How can a binder grip a surface where greasy side chains lie among charged ones? This largely helical site on the ribonuclease VapC, from the TACK group, poses that problem: covering nonpolar atoms is favorable, but burying a charge without a partner is costly.

The target sequence is MRNWKREVAVLYLDANVFVFAAVNTEDLGDKARSIIRRIQLGEETAVTSALTWDEVFWAVKKHNMELAFEVCEAMMNLPNLEIISADKELALSALRLMRDCHLAPRDALHAATAIACDVDFVVTSDEHFSRVKELKVKGLE

The starting nanobody is QVQLQESGGGLVQAGGSLRLSCAASGSIRLMLSLTWYRQAPGKQREWVATMYRFRPTEYASSVEGRFTLSRDNAKNTVYLQMNSLKPEDTAVYYCNLVYAFNEYWGQGTQVTVSS

Predicted complex (target, then binder):
């Protein structure tokens, strides 16, 4: 038995996972909540960027401002989710991805973060992440 | 973080009424949805009714017109009023709350309808 092997998948979560889970009453919302529940239970672990809370807040406040605060606070307290600071090293990696993969700066920072964390999948509905060869993309459907 | 407690179950004769409660340990004012499910012995769990924040309340066809959802935000409680009960309504009733991005489940309450 090798105790150093990663026993569970590591996911990079797009902001829409949190948004759908918080406000969507249909199938995509159910799927998003299922992913978050597996992370809470430790069946998978997750990573996202410090920028992700801003995206989540903006999207949820369109429904209700008080809910946006509660969702973002719950995100900050989600077990087995690591939130990665955006530092200079990641920003420089993002600039390279912008040139190489034609990503917008925010997407490039998310992609750079996912690469740096060696995630197994990026969970997103954004087709642009498929331009990054180092990443495997997984949709919600 | 949020705990749910169902109550109000019991034994009732056919044609009778019961009111189930799903009480939450925190505010439900901003909930996305609260759903009642039921499960009879040897059967799969069955959807009964859902109260939404942004949509009209929905009921399974088997209970529509007999069951009514209501809420009391001051008590953090959703009620399922069950009228004209039938033996086929016998089941354990569970509530499910979706709040923020999490789902929460209660432990269930038994409803038994005798003929």
């Amino acid at each position: 038995m090798r105790n150093w092997k990663r026993e569970v998948a590591v996911l990079y979560l797009d902001a829409n996972v949190f948004v759908f889970a918080a406000v969507n009453t249909e199938d995509l919302g159910d799927k998003a909540r299922s992913i978050i529940r597996r992370i809470q239970l430790g069946e998978e672990t997750a990573v996202t960027s410090a920028l992700t809370w801003d995206e989540v807040f903006w999207a949820v406040k369109k429904h209700n401002m008080e809910l946006a605060f509660e969702v973002c606070e719950a995100m900050m307290n989600l077990p087995n989710l690591e939130i990665i600071s955006a530092d200079k090293e990641l920003a420089l990696s993002a600039l390279r991805l912008m040139r190489d993969c034609h990503l917008a700066p925010r997407d490039a920072l998310h992609a750079a973060t996912a690469i740096a964390c060696d995630v197994d999948f990026v969970v997103t509905s954004d087709e642009h992440f498929s331009r990054v060869k180092e990443l495997k993309v997984k949709g919600l459907e | 973080q949020v705990q749910l407690q169902e109550s109000g179950g019991g034994l009732v004769q056919a044609g009778g009424s019961l009111r189930l409660s799903c009480a939450a340990s925190g505010s439900i004012r901003l909930m996305l949805s609260l759903t009642w499910y039921r499960q009879a012995p040897g059967k799969q769990r069955e959807w009964v009714a859902t109260m939404y924040r942004f949509r009209p309340t929905e009921y399974a066809s088997s209970v529509e017109g007999r069951f009514t959802l209501s809420r009391d935000n001051a008590k953090n409680t959703v009620y399922l009023q069950m009228n004209s009960l039938k033996p086929e309504d016998t089941a354990v009733y569970y509530c499910n709350l979706v709040y923020a991005f999490n789902e929460y489940w209660g432990q269930g309450t038994q409803v038994t309808v005798s003929s």

Numbering is sequential along each chain, with no antibody scheme. Each mutant is built on and compared with the incumbent, the best design so far. All structures and outcomes are computed predictions, and experiments might disagree.

## Mutant 1: Neighbors in CDR1

Binder Arg29 forms a salt bridge with target Glu66, while binder Leu30 rests against that glutamate and target Leu67. What do R29S and L30N do?

Predicted binding is reduced, and no reliable pose emerges. Losing the charge pair, the nonpolar contact or both may be responsible.

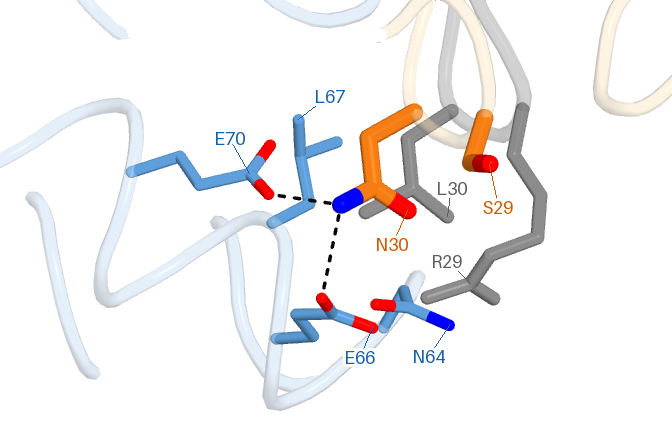
R29S and L30N near target Glu66 and Leu67, with old side chains gray, new ones orange and target residues blue. Throughout, dashed lines are the polar contacts of just the one model drawn; the discussion ignores those that don't recur across predictions.

## Mutant 2: Glycine at 32

Binder Leu32 lies against target Val23 and Thr25. What happens when L32G removes its side chain?

The mutant underperforms in silico and cannot be placed with confidence. Glycine probably sacrifices packing and loosens CDR1.

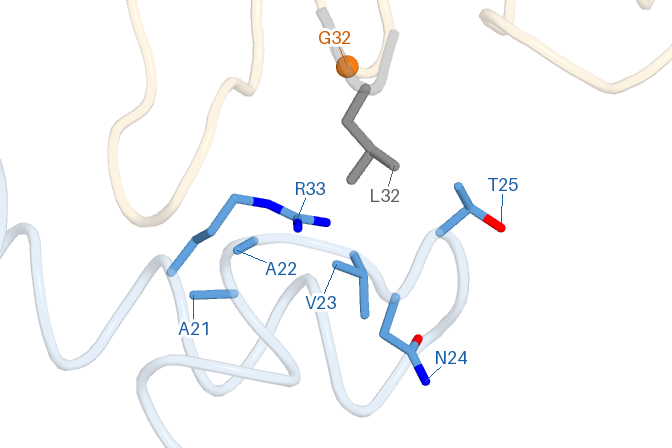
L32G, laid onto the incumbent's pose, near target Val23 and Thr25.

## Mutant 3: Bulk in two loops

L32F enlarges that same leucine, and A100L enlarges a CDR3 alanine touching target Val71. Does extra bulk matter?

Predicted binding is essentially unchanged, so the incumbent stays. Binder Phe32 additionally reaches target Ala22, Asn24 and Arg33, and binder Leu100 adds target Glu70. Packing lost at binder Val98 and Tyr99 may offset these gains.

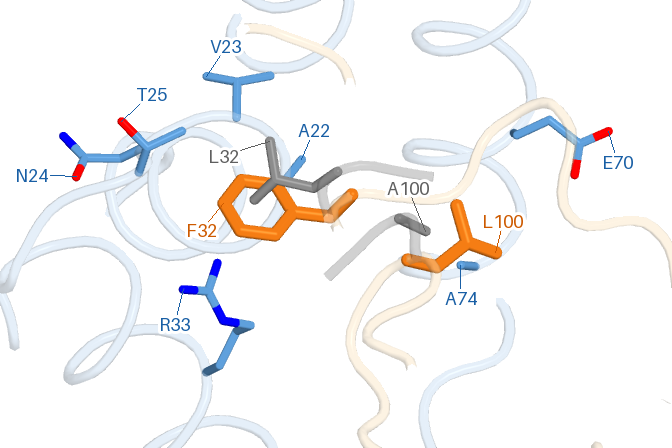
L32F and A100L with target Ala22, Asn24, Arg33 and Glu70.

## Mutant 4: Valine and tyrosine

Binder Arg55 hydrogen-bonds to target Thr25, and binder Phe101 occupies a pocket of target Phe18, Ala21, Ile36, Val71, Ala74 and Met75. How do R55V and F101Y fare?

Predicted binding is weaker, with no dependable pose. A hydroxyl may suit the oily pocket poorly, though removing the arginine could also contribute.

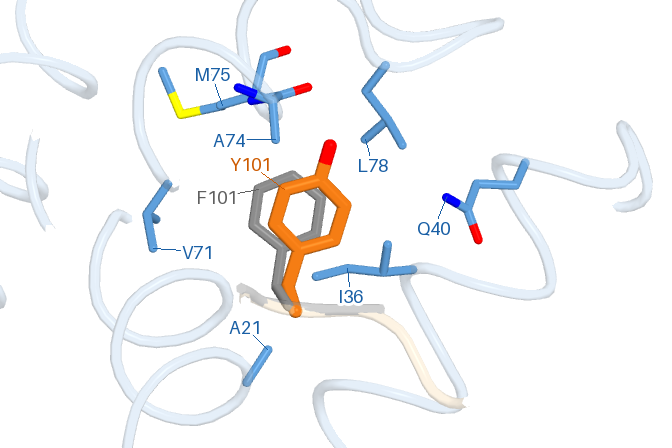
F101Y among target Ile36, Val71 and Met75.

## Mutant 5: Two salt bridges

Binder Arg29 pairs with target Glu66, and binder Glu103 with target Arg33, near the like charge of target Asp30. What follows from R29V and E103D?

The combination is predicted to be harmful, and the pose is uncertain. Valine cannot form a salt bridge, and aspartate may be too short to keep the other.

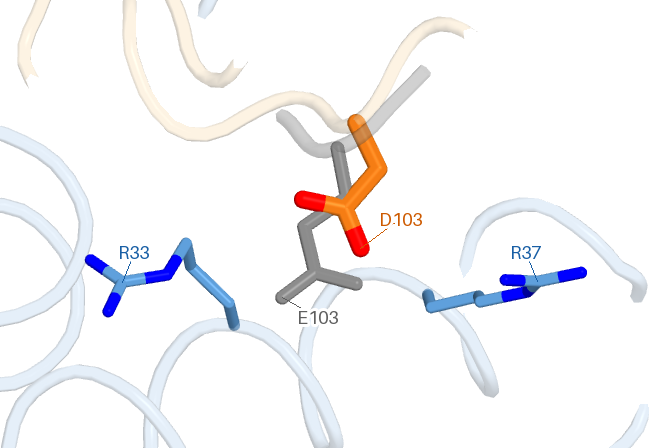
E103D near target Arg33 and Arg37.

## Mutant 6: The CDR2 arginines

Binder Arg53 grazes target Asn64 and Leu67, while binder Arg55 hydrogen-bonds to target Thr25. What about R53L with R55K?

Predicted binding is greatly improved, and this becomes the incumbent. Binder Leu53 only brushes target Leu67, and binder Lys55 target Thr25 and Glu26, which explains little. Between them, however, binder Phe54 now meets target His63 and Asn64, so the pair may help the loop settle.

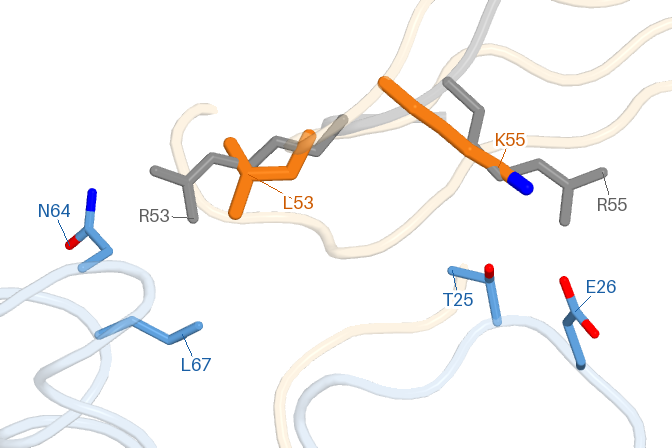
R53L and R55K with target Thr25, Glu26, Asn64 and Leu67.

## Mutant 7: A larger ring

Binder Phe101 sits in the target's nonpolar pocket. How does F101W compare?

It is predicted to be harmless but no advance, and phenylalanine stays. Tryptophan touches the same pocket residues, suggesting room for a larger ring, while binder Val98 loses contact with target Arg33.

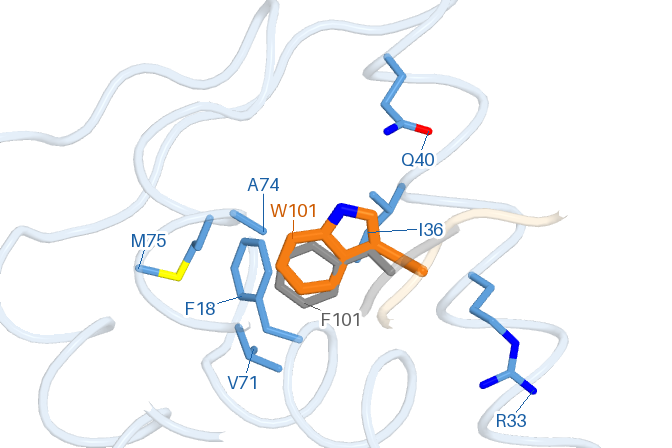
F101W among target Phe18, Ile36, Val71 and Met75.

## Mutant 8: Two leucines

Binder Leu32 contacts target Val23 and Thr25, and binder Leu53 skims target Leu67. What do L32G and L53Y bring?

Predicted binding is far weaker, without a trustworthy pose. L32G was unfavorable alone and probably contributes, while tyrosine's share is unknown.

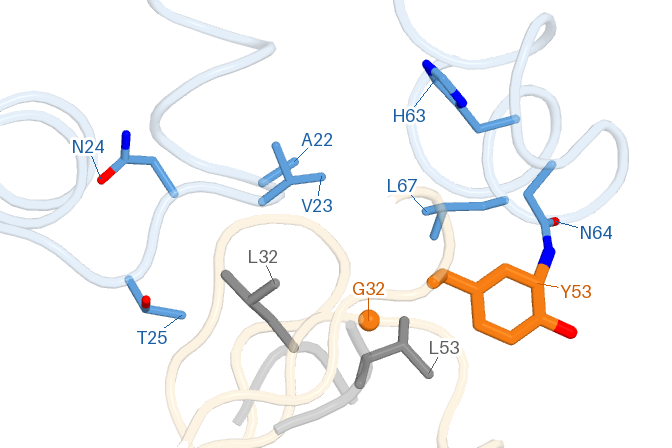
L32G and L53Y near target Val23, Thr25 and Leu67.

## Mutant 9: Branched side chains in CDR3

Binder Val98 leans on target Arg33, while binder Ala100 now scarcely reaches target Ala21, Ala22 and Ala74. Do V98I and A100V make a difference?

The mutant outperforms the incumbent in silico and replaces it. Binder Ile98 keeps the arginine contact, and binder Val100 meets target Val71. The added carbons plausibly fill small gaps, though neither substitution is tested alone.

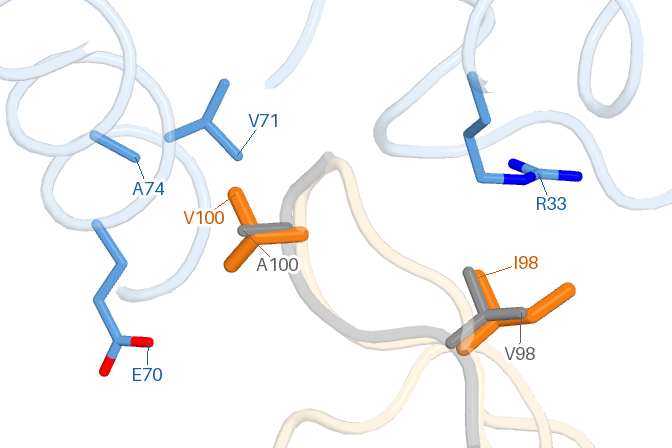
V98I and A100V with target Arg33, Val71 and Ala74.

## Mutant 10: Serine and glutamine

Binder Leu30 spans target Glu66, Leu67 and Glu70, and binder Val100 touches target Val71. How do the polar substitutions L30S and V100Q fare?

Predicted binding is sharply reduced. The serine retains target Leu67 and hydrogen-bonds to Glu70, while the glutamine shifts to target Ala74. The new bond apparently cannot repay the lost nonpolar packing.

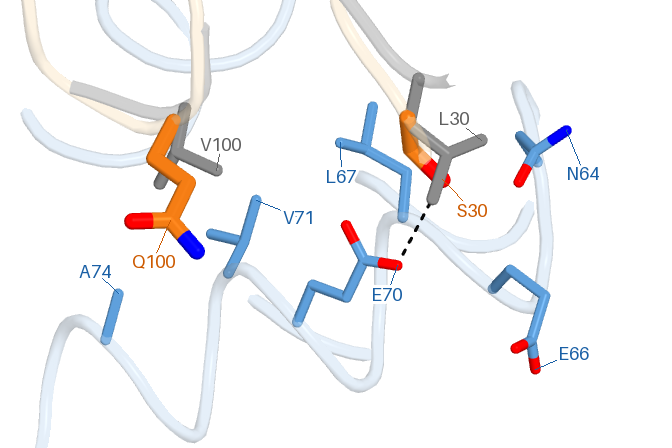
L30S and V100Q with target Leu67, Glu70, Val71 and Ala74.

## Mutant 11: Leucine at 101

Binder Phe101 places an aromatic ring in the target pocket. What if F101L makes it aliphatic?

Predicted binding is about unchanged, and the incumbent stands. Leucine reaches the same pocket residues except target Ala21, suggesting that nonpolar character matters more than aromaticity.

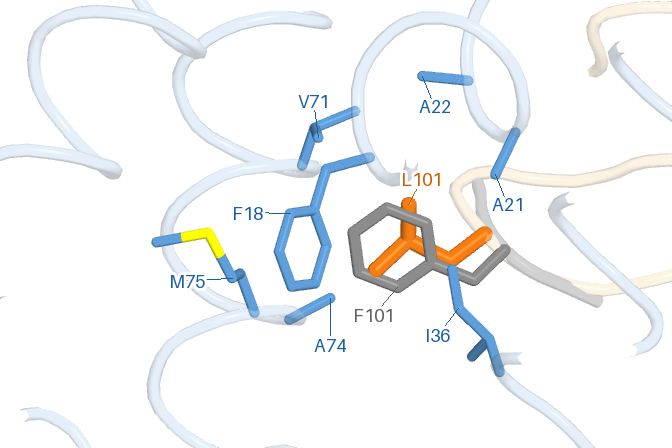
F101L among target Phe18, Ala21, Ile36 and Met75.

## Mutant 12: Tryptophan with different neighbors

Binder Phe101 occupies the same pocket as before, but its loop now carries Ile98 and Val100. What does F101W do here?

Predicted binding is stronger, making this the incumbent. Tryptophan keeps the pocket contacts and adds target Arg33, while binder Tyr99 gains packing against target Glu70. Since F101W was neutral earlier, its benefit seems to depend on the altered neighbors.

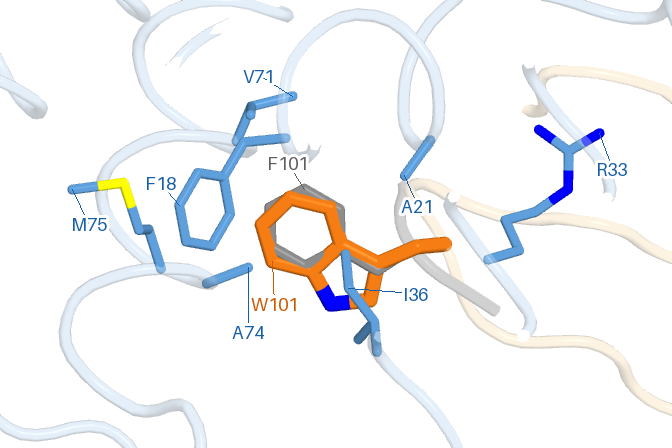
F101W with target Phe18, Arg33, Ile36 and Met75.

## Mutant 13: Histidine and tyrosine

Binder Phe54 covers target Val23, His63, Asn64 and Leu67, while binder Glu103 now just grazes target Arg37. What comes of F54H with E103Y?

Together they are predicted to be harmful. The tyrosine hydrogen-bonds to target Asp30 and Arg33, but the histidine retains only target His63. The lost CDR2 packing likely outweighs the new bonds.

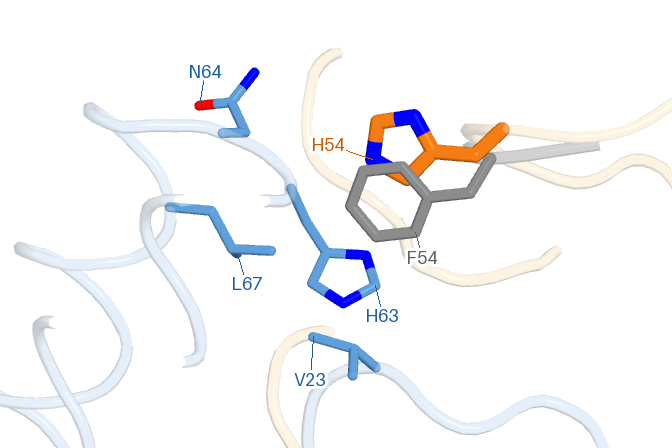
F54H near target Val23, His63, Asn64 and Leu67.

## Mutant 14: Around target Leu67

Binder Leu30 and Phe54 both touch target Leu67 and its surroundings. How do L30S and F54L play out?

This mutant underperforms in silico. The serine hydrogen-bonds to target Glu70, but the new leucine keeps only target Val23 and His63, and binder Arg29 loses its salt bridge. Thinner coverage of this patch may be the cause.

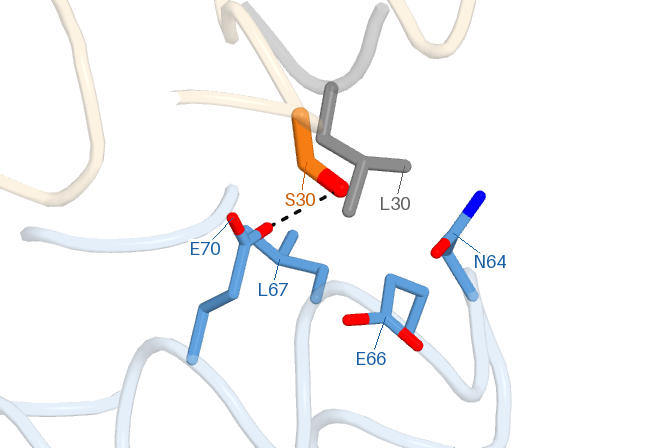
L30S near target Glu66, Leu67 and Glu70.

## Mutant 15: One larger, one smaller

Binder Leu30 lies across target Glu66, Leu67 and Glu70, whereas binder Leu53 hardly meets target Leu67. What results from L30Y and L53G?

Predicted binding is reduced. The tyrosine trades target Glu70 for Asn64, the glycine makes no lasting contact, and binder Arg29 loses its salt bridge. The ring may displace CDR1, or glycine may loosen CDR2.

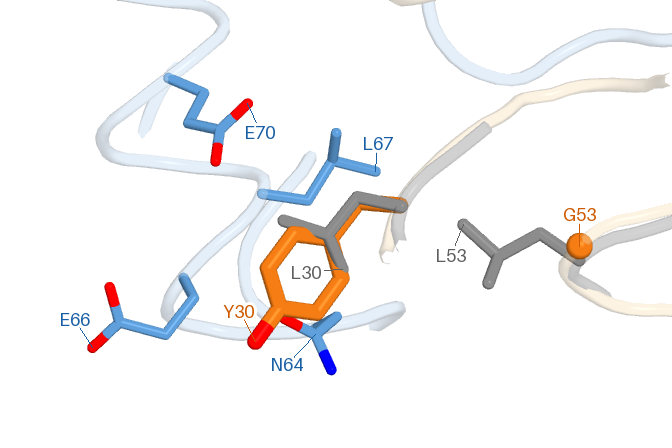
L30Y and L53G with target Asn64, Glu66, Leu67 and Glu70.

## Mutant 16: Beside the target's arginines

Binder Ile98 rests on target Arg33, and binder Glu103 brushes target Arg37. What is the effect of I98Q with E103F?

The pair gives weaker predicted binding. Both new residues contact target Arg33, so their contacts offer little explanation. The cost may lie in CDR1, which loses packing against target Ala22 and Glu70.

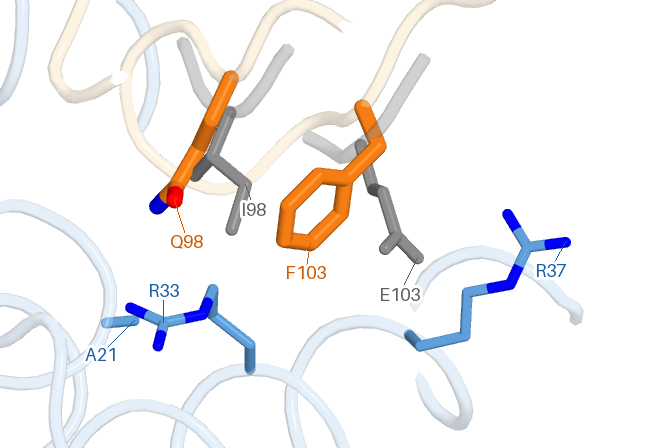
I98Q and E103F near target Arg33 and Arg37.

## Mutant 17: Leucine at 102

Binder Asn102 hydrogen-bonds to target Gln40. How does N102L, similar in size but nonpolar, compare?

It is predicted to be harmful. Leucine makes only glancing contact with target Gln40 and its side chain cannot hydrogen-bond, which likely explains the loss.

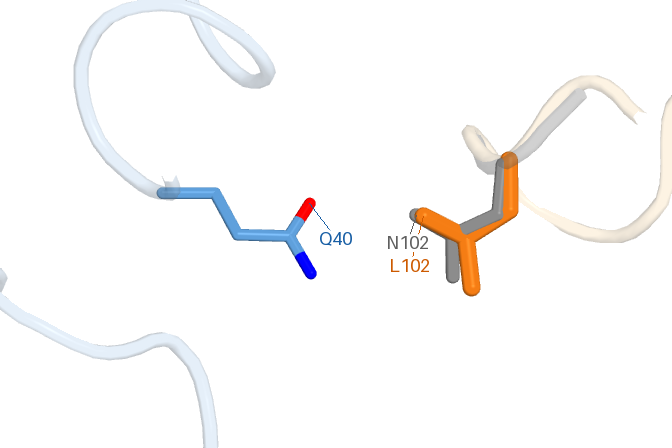
N102L beside target Gln40.

## What the predictions favor

The best design is mutant 12, carrying R53L, R55K, V98I, A100V and F101W. Its interface is confidently modelled, and its predicted binding is far stronger than the starting nanobody's.

Its sequence is QVQLQESGGGLVQAGGSLRLSCAASGSIRLMLSLTWYRQAPGKQREWVATMYLFKPTEYASSVEGRFTLSRDNAKNTVYLQMNSLKPEDTAVYYCNLIYVWNEYWGQGTQVTVSS

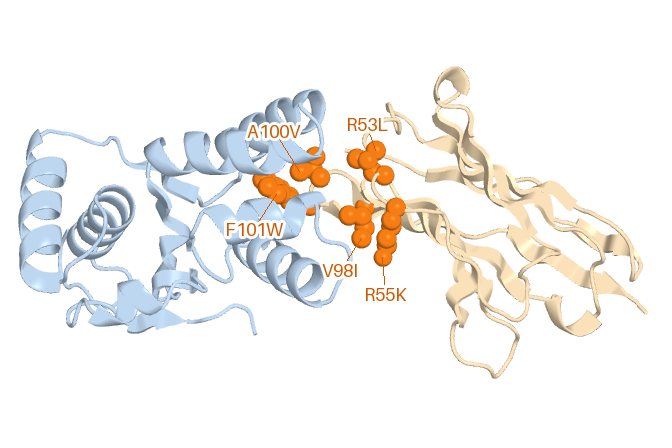
The final complex, with the target pale blue, the binder pale orange and side chains that differ from the start as orange spheres.

The predictions favor a nonpolar residue at binder position 101 in the target pocket, best as tryptophan alongside Ile98 and Val100. Binder Leu30, Leu32 and Phe54 extend the packing over target Val23 and Leu67, and the binder pair Leu53 and Lys55 is preferred to two arginines.

Polar partners complete the modelled interface: binder Arg29, Lys55, Tyr99 and Asn102 meet target Glu66, Glu26, Glu70 and Gln40, respectively.

The clearest things to avoid in the binder are glycine at 32 and leucine at 102. Paired substitutions also argue, less directly, against removing Arg29 or placing more polar side chains at 30, 54, 98, 100 and 101, even where they add a hydrogen bond.